Editing a helical minibinder against a Theionarchaea metallophosphoesterase

The starting design was a 63-residue, three-helix minibinder lying against a mostly helical, largely hydrophobic surface of a metallophosphoesterase from unclassified Theionarchaea. All structures and outcomes here were computed, and none was checked by experiment.

Target sequence: MDVVISDLHIGHPDSTFSSSGAEDIFKHFVQEIEEIDSVGKLILLGDVFDFWIENLSIVLKRWSLFLEKVGEITDEVIYVPGNHDHHFLVSCKEMENAKKLEVGAVPDYSFRDLLKYEYPKRDSDFIEMKLLTGVLPGLQDVHIQLFYPEYSYEWKKKEIILRHGHYLDSGLFRLMPWLFEFLGGKIKSEKDFEAVNTPIYEHLYWTGKIEEIRTFYRILYKLYKTAEWCYKKDKHRDLKTRKKDIERFFATFKRDRPDILVLGHTHVADRKILGDMEILNSGCWVRESGIDHSNTYLTIGDDLKIRKVGGGVIFDTSSTI

Starting binder: MRSIAELSDEELRKAFRHILKFAEEESPRDGFEVAHYIYVQSGNYKLVKNLFLEVYDEFVKSR

Predicted starting complex, target first:
């Protein structure tokens, strides 16, 4: 059985892992999945860490006990970065480049060429993730494989694609084509979105300007909340609300739809059918007002189920959107 | 393709006008998120904030 979790936001104060009950909740999670079946792959589907709030060194010092306990679940981990932990992809590749240079090998990847490389998407081609295993003894026997922007494999003769989803059901997708063209570019592939977004993710991580950036966000949010002409247009972040963004993604890039699409990012656990494609969202491990379910996970075993720690199966069938 | 930091003041004003129209017609949350994105990438926080607030005031008054 494979298990999918996303949007843990380790380092953020509203994360489950920042709560007094974190260890008890995670213990119950481990007990629940062990009672269901043995775990093959644990798939971390992005925003595991919140590097927009806390840097890697602080996260590792504060959350090492959780990171070590992952090895108690399985020895095979798939990691697909999201937007909040995108810097971890950059860090892993630069560490690999540095190690190769030390032994006189030519790196197959460099920071300047990050936007030009094809990231691995399937089991036949992956990035071995060594950063965590070197500093955390409990992870020494755990294989962590990094894929981006997606991981895909065959399950019961069906194609599953898993991605964080920050380009599919994000509101930024609606404006990014216009902005890209305004800057003199042309949308031809997903790499064009990476070319625009990767510098932002690195800027958010590296700058000492985080409080100025947050202050301006609060100003914009206040303007948004007080503007009568726009306050009635807000909608929930469920898959039904994001249907057109998902359709536009596949149409724009002329991609074939998989049988099953697994997403995170929106924090809303959900399960829907769009044409012949089943879409699941793994939810989040964040305490957020207006969200009915947190501490959720997807099990991929004999069937697909979305579950809640201490709450059982919350979605066992899909509704058509 | 140019970076956002290479945009002139008038190009920034034009972008903010488009973003506010999108926010009014489609999604205010998404529009304001992209406005914030432009500020983050501009590198000149004080100037770009003042430009946005000027454009916002003009936009609201024209309604």
């Amino acid at each position: 059985m494979d298990v999918v979790i996303s949007d843990l936001h380790i380092g953020h104060p509203d994360s489950t892992f920042s709560s007094s009950g974190a260890e008890d909740i995670f213990k119950h999670f481990v007990q629940e999945i062990e009672e269901i079946d043995s775990v093959g792959k644990l798939i971390l589907l992005g925003d595991v860490f919140d590097f927009w709030i806390e840097n890697l060194s602080i996260v590792l010092k504060r959350w090492s006990l959780f990171l070590e306990k992952v090895g108690e679940i399985t020895d095979e981990v798939i990691y697909v970065p999201g937007n909040h932990d995108h810097h971890f992809l950059v860090s892993c590749k630069e560490m690999e480049n540095a190690k190769k240079l030390e032994v006189g090998a030519v790196p197959d990847y460099s920071f300047r060429d990050l936007l030009k490389y094809e990231y691995p998407k399937r089991d036949s081609d992956f990035i071995e993730m060594k950063l965590l295993t070197g500093v955390l003894p409990g992870l020494q026997d755990v294989h962590i494989q990094l894929f981006y922007p997606e991981y895909s494999y065959e399950w019961k003769k069906k194609e599953i694609i898993l991605r964080h989803g920050h380009y599919l059901d994000s509101g930024l997708f609606r404006l990014m084509p216009w902005l890209f063209e305004f800057l003199g570019g042309k949308i031809k592939s997903e790499k064009d979105f990476e070319a625009v977004n990767t510098p932002i993710y690195e800027h958010l991580y590296w700058t000492g300007k985080i409080e100025e950036i947050r202050t301006f966000y609060r100003i914009l949010y206040k303007l948004y909340k007080t503007a009568e002409w726009c306050y009635k247009k807000d909608k929930h972040r469920d898959l039904k609300t994001r249907k057109k963004d998902i359709e536009r993604f596949f149409a724009t890039f002329k991609r074939d739809r998989p049988d099953i699409l697994v997403l995170g990012h929106t924090h809303v656990a959900d399960r829907k059918i769009l044409g012949d494609m089943e879409i699941l969202n793994s939810g989040c491990w964040v305490r957020e007002s207006g969200i009915d379910h947190s501490n959720t996970y997807l099990t991929i075993g004999d069937d697909l189920k979305i579950r809640k720690v201490g709450g059982g199966v919350i979605f066992d069938t899909s509704s058509t959107i | 393709m140019r970076s956002i930091a290479e945009l002139s003041d008038e190009e920034l004003r034009k972008a903010f006008r488009h973003i506010l129209k999108f926010a009014e017609e489609e999604s205010p949350r998404d529009g304001f998120e992209v406005a914030h994105y432009i500020y983050v990438q501009s590198g000149n926080y004080k100037l770009v904030k003042n430009l946005f607030l000027e454009v916002y005031d003009e936009f609201v008054k024209s309604r």

The binder's N-terminal loop and helix 1 covered the target from Arg174 to Gly185 and reached Trp229. Helix 2 ran across target Ile200, Ile213, Phe216 and Leu220, with helix 3 alongside. Each design edited the running best, initially this binder, and edits were carried forward only where stated.

The first design was p.Tyr37Glu, in helix 2, where the tyrosine touched target Met176, Leu179, Val196 and Ile200. Predicted affinity was essentially unchanged. Glutamate kept only Ile200, and the contacts did not explain why that cost so little.

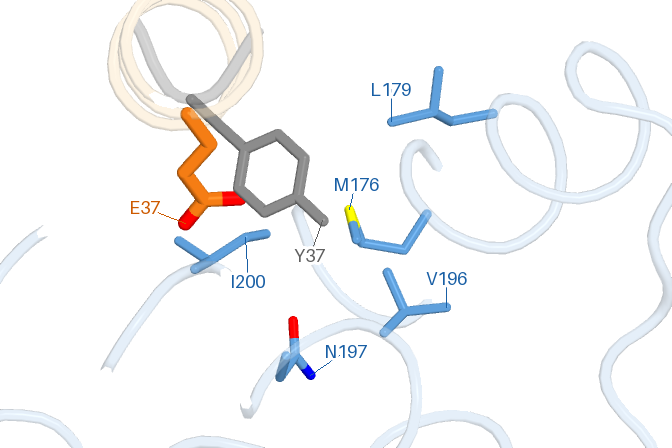
The p.Tyr37Glu edit, with the old side chain in gray, the new in orange, and target residues including Met176, Leu179 and Ile200 in blue. These views use one predicted model apiece and draw its polar contacts as dashes; the text counts only contacts that most of the models share.

In p.Arg2Asn + p.Ala15Met, the loop arginine shared a backbone hydrogen bond with target Leu183, and the helix 1 alanine lay against target Trp178 and Phe182. The pair scored below the running best. The bond survived and methionine added target Leu179. Crowding was possible, but neither edit was tested alone.

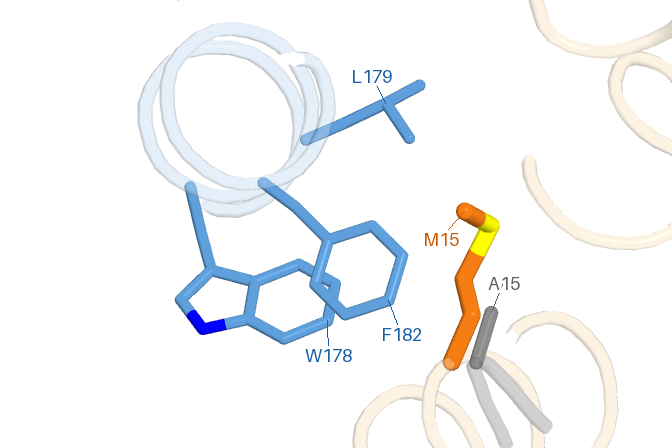
The p.Ala15Met edit beside target Trp178, Leu179 and Phe182.

Next came p.His36Phe + p.Lys49Met. The helix 2 histidine hydrogen-bonded to the backbone of target Ile213 and touched Phe216, Tyr217 and Leu220, while the helix 3 lysine rested on Phe216. This was computed to be favorable and became the running best. Phenylalanine gave up the bond but kept those neighbors and added target Leu204; methionine stayed on Phe216. Nonpolar side chains probably suited this greasy patch, though the credit could not be divided.

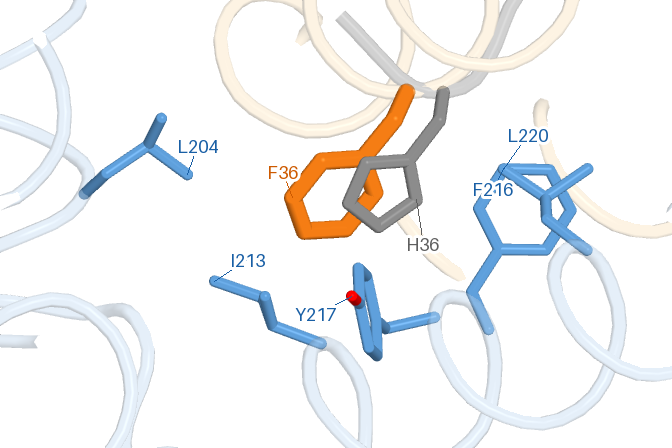
The p.His36Phe edit among target Leu204, Ile213, Phe216, Tyr217 and Leu220.

The edit p.Leu20Phe replaced a helix 1 leucine that only grazed target Trp229. Predicted affinity was higher, and the edit was kept. Phenylalanine hardly reached Trp229 either, so the effect may have been indirect, through packing within the binder. Elsewhere, binder Met49 picked up target Ile219.

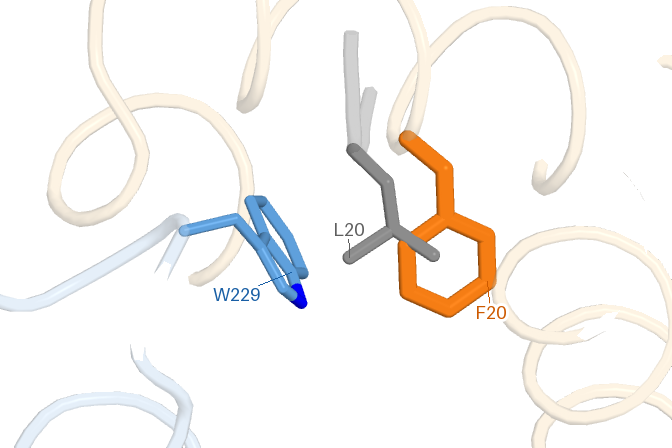
The p.Leu20Phe edit near target Trp229.

With p.Lys14Glu, the helix 1 lysine had only brushed target Trp178 and Phe182. The design scored about level with the running best. Glutamate settled against Phe182, and charge apparently mattered little at this edge.

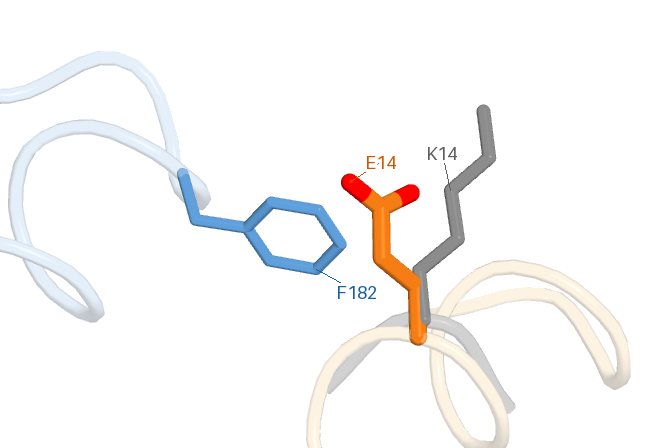
The p.Lys14Glu edit beside target Phe182.

The design p.Phe22Asp + p.Tyr56Val replaced a helix 1 ring lying on target Gly171, Arg174 and Leu175 and a helix 3 ring on target Leu223. The result was a predicted loss. Aspartate formed a salt bridge with Arg174 but lost Gly171, and valine still met Leu223. The added charge pairing may not have repaid the lost aromatic surface at one or both sites.

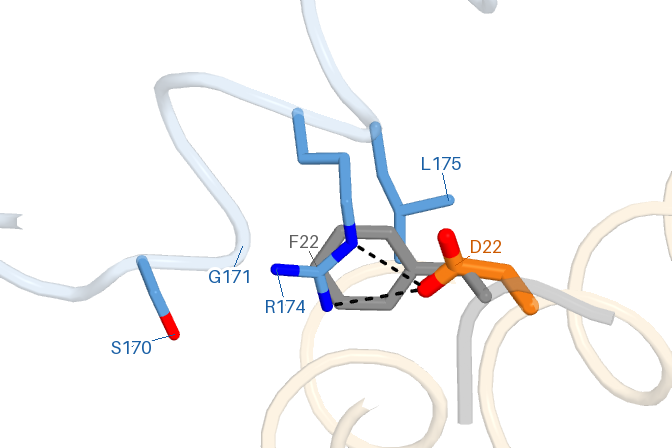
The p.Phe22Asp edit with target Ser170, Gly171, Arg174 and Leu175.

In helix 2, p.Gln41Met changed a glutamine resting on target Ile200. It was superior by the score and was carried forward. Methionine touched both Ile200 and target His203, its flexible nonpolar chain plausibly fitting there better than an amide.

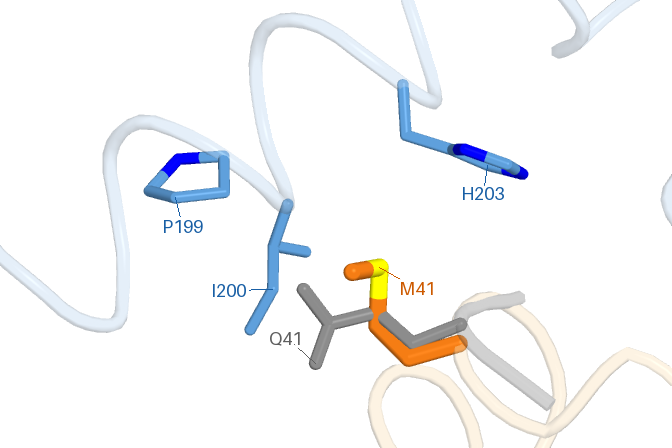
The p.Gln41Met edit with target Pro199, Ile200 and His203.

The edit p.Tyr39Ala concerned a helix 2 tyrosine that contacted target Glu212, Ile213 and Phe216 and hydrogen-bonded to the Glu212 backbone. Predicted affinity was far lower. Alanine retained only Phe216, suggesting that the ring's reach, its hydrogen bond or both mattered.

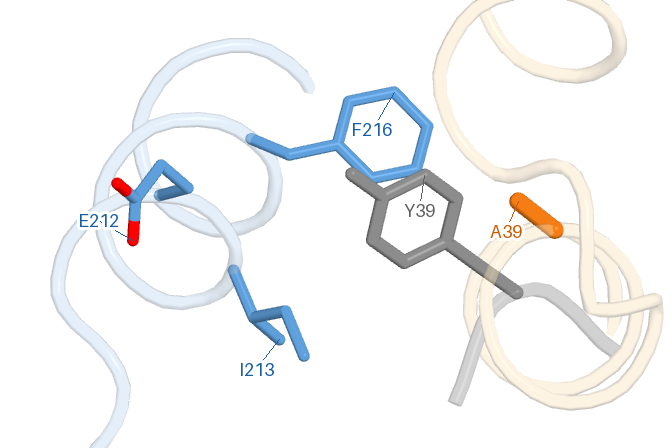
The p.Tyr39Ala edit with target Glu212, Ile213 and Phe216.

In p.Val40Met + p.Arg63Ile, the helix 2 valine sat among target His203, Leu204 and Ile213, its backbone bonded to His203, and the terminal arginine touched target Trp229. The pair was computed to be strongly unfavorable. Both new residues kept the same partners, leaving the drop unexplained. Methionine may have been too bulky, but its effect was not isolated.

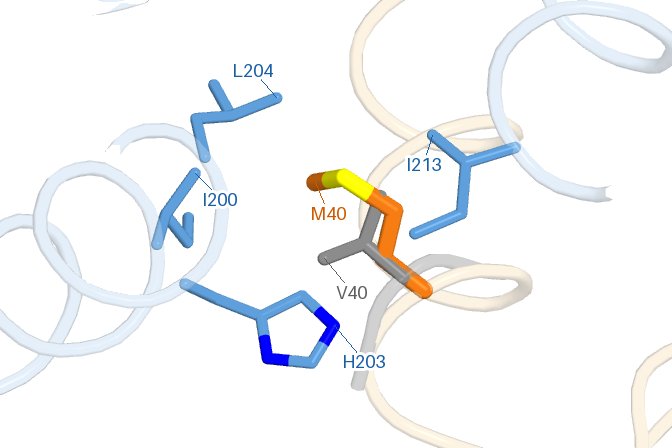
The p.Val40Met edit among target Ile200, His203, Leu204 and Ile213.

Then p.Met41Asn revisited the methionine spanning target Ile200 and His203. It scored far below the running best. Asparagine scarcely reached Ile200. With glutamine falling between the two, the site appeared to reward both length and nonpolar character.

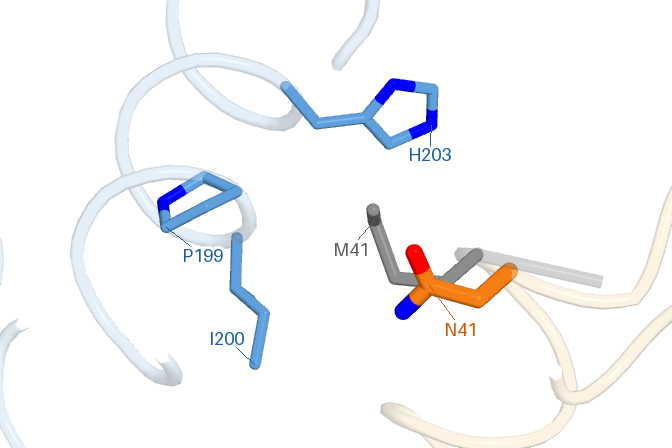
The p.Met41Asn edit with target Pro199, Ile200 and His203.

Near the end of helix 1, p.Ala23Asp replaced an alanine set against target Trp229. A large predicted loss followed. Aspartate left Trp229 and only skimmed target Tyr231, while binder Glu24 also lost the tryptophan. A carboxylate was probably costly to bury against that ring.

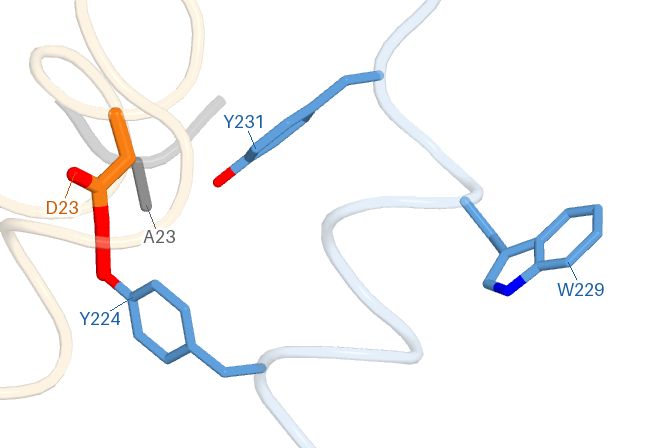
The p.Ala23Asp edit near target Tyr224, Trp229 and Tyr231.

For p.Phe36Asn + p.Tyr45Phe, the helix 2 phenylalanine had contacted target Leu204, Ile213, Phe216, Tyr217 and Leu220, and the helix 3 tyrosine target Ile210, Glu212 and Ile213. The design was far inferior by the score. Asparagine kept only Phe216 and Tyr217, and the new Phe45 met target Lys209 and Glu212. Both positions shed hydrophobic partners, so either could have been responsible.

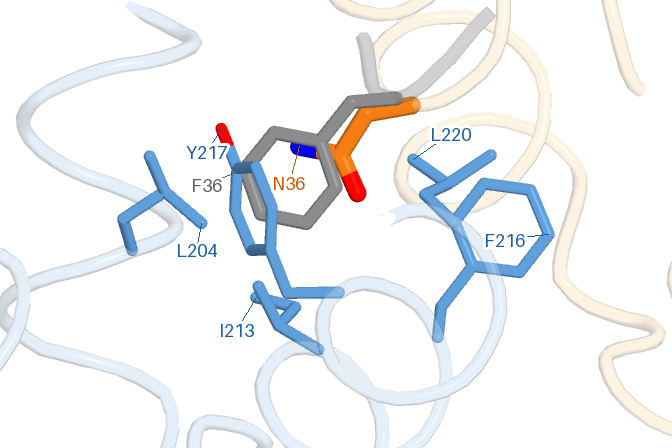
The p.Phe36Asn edit among target Leu204, Ile213, Phe216, Tyr217 and Leu220.

The edit p.Tyr37Leu returned to a helix 2 tyrosine that now lay against target Trp52 and Ile200. Predicted affinity was lower. Leucine held Ile200 but not Trp52, perhaps for lack of reach.

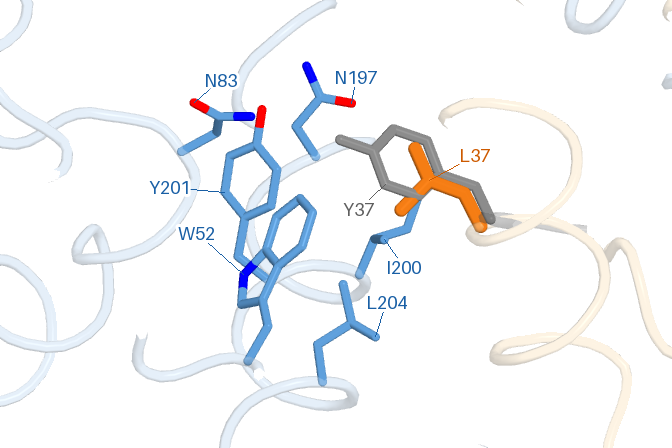
The p.Tyr37Leu edit with target residues including Trp52, Ile200 and Tyr201.

Two loop residues changed in p.Arg2Trp + p.Ser27His: the arginine backbone-bonded to target Leu183, and a serine at the fringe of target Ser170. This was computed to be unfavorable. Tryptophan lost the bond and only grazed target His203, histidine brushed Ser170 and Thr241, and binder Met1 left target Leu183 through Gly185. A displaced N-terminus was a plausible cause, though the edits were not separated.

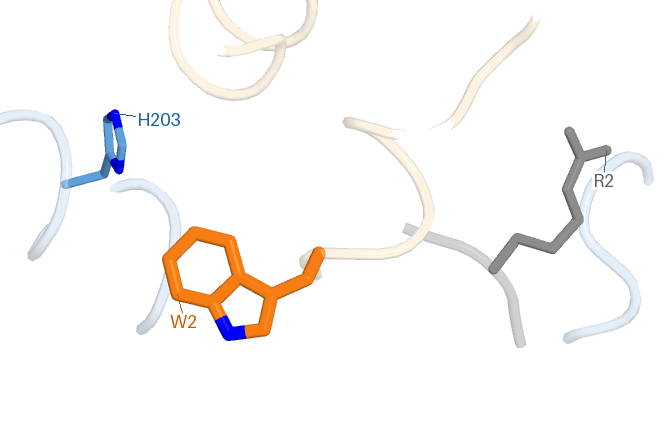
The p.Arg2Trp edit near target His203, with the old binder laid onto the new pose.

With p.Tyr37Val, the tyrosine on target Trp52 and Ile200 was replaced again. The design scored far below the running best. Valine kept only Ile200, and its short, branched side chain is also poorly suited to helices. Glutamate had been tolerated here, but in the starting binder, where tyrosine had different partners, so the ring's value may have depended on its surroundings.

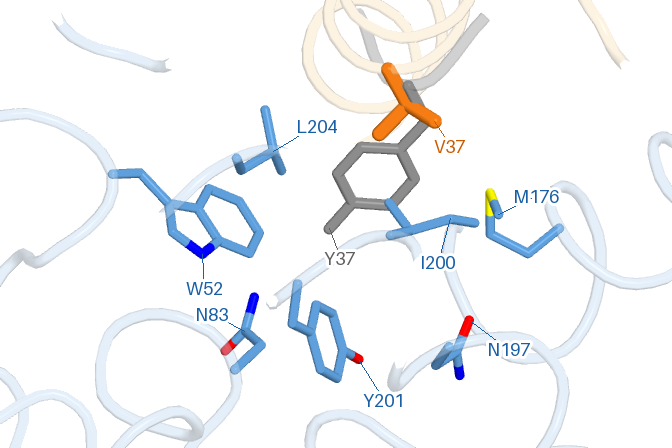
The p.Tyr37Val edit with target residues including Trp52, Met176 and Ile200.

The overall best design was p.Leu20Phe + p.His36Phe + p.Gln41Met + p.Lys49Met, with a confidently modelled interface and far higher predicted affinity than the start.

Final binder: MRSIAELSDEELRKAFRHIFKFAEEESPRDGFEVAFYIYVMSGNYKLVMNLFLEVYDEFVKSR

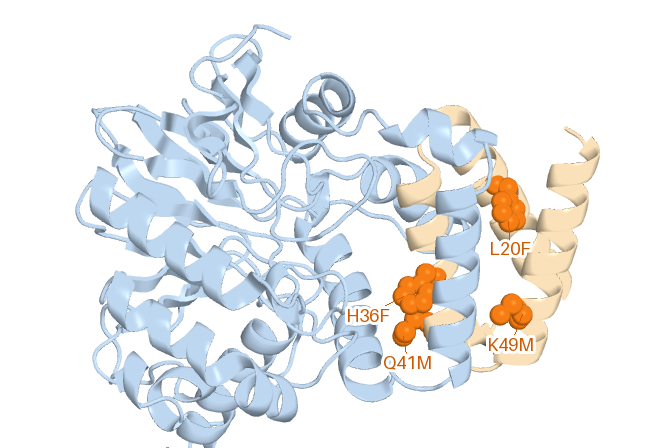
The final complex, with the target pale blue, the binder pale orange and side chains differing from the start as orange spheres.

For this target, the predictions favored a largely nonpolar helix 2: Phe36 in the patch between target Leu204 and Leu220, Tyr39 reaching the target's Glu212 backbone, a long hydrophobic Met41 over target Ile200 and His203, and, in the improved binder, an aromatic Tyr37. They also favored a small Ala23 against target Trp229 and a bulky Phe20 just off the interface. Support for binder Phe36, Met49, Phe22, a compact Val40 and an N-terminus anchored on target Leu183 came only from paired edits. The things to avoid were short or polar replacements on the hydrophobic face, especially at binder positions 39 and 41, and a negative charge at position 23.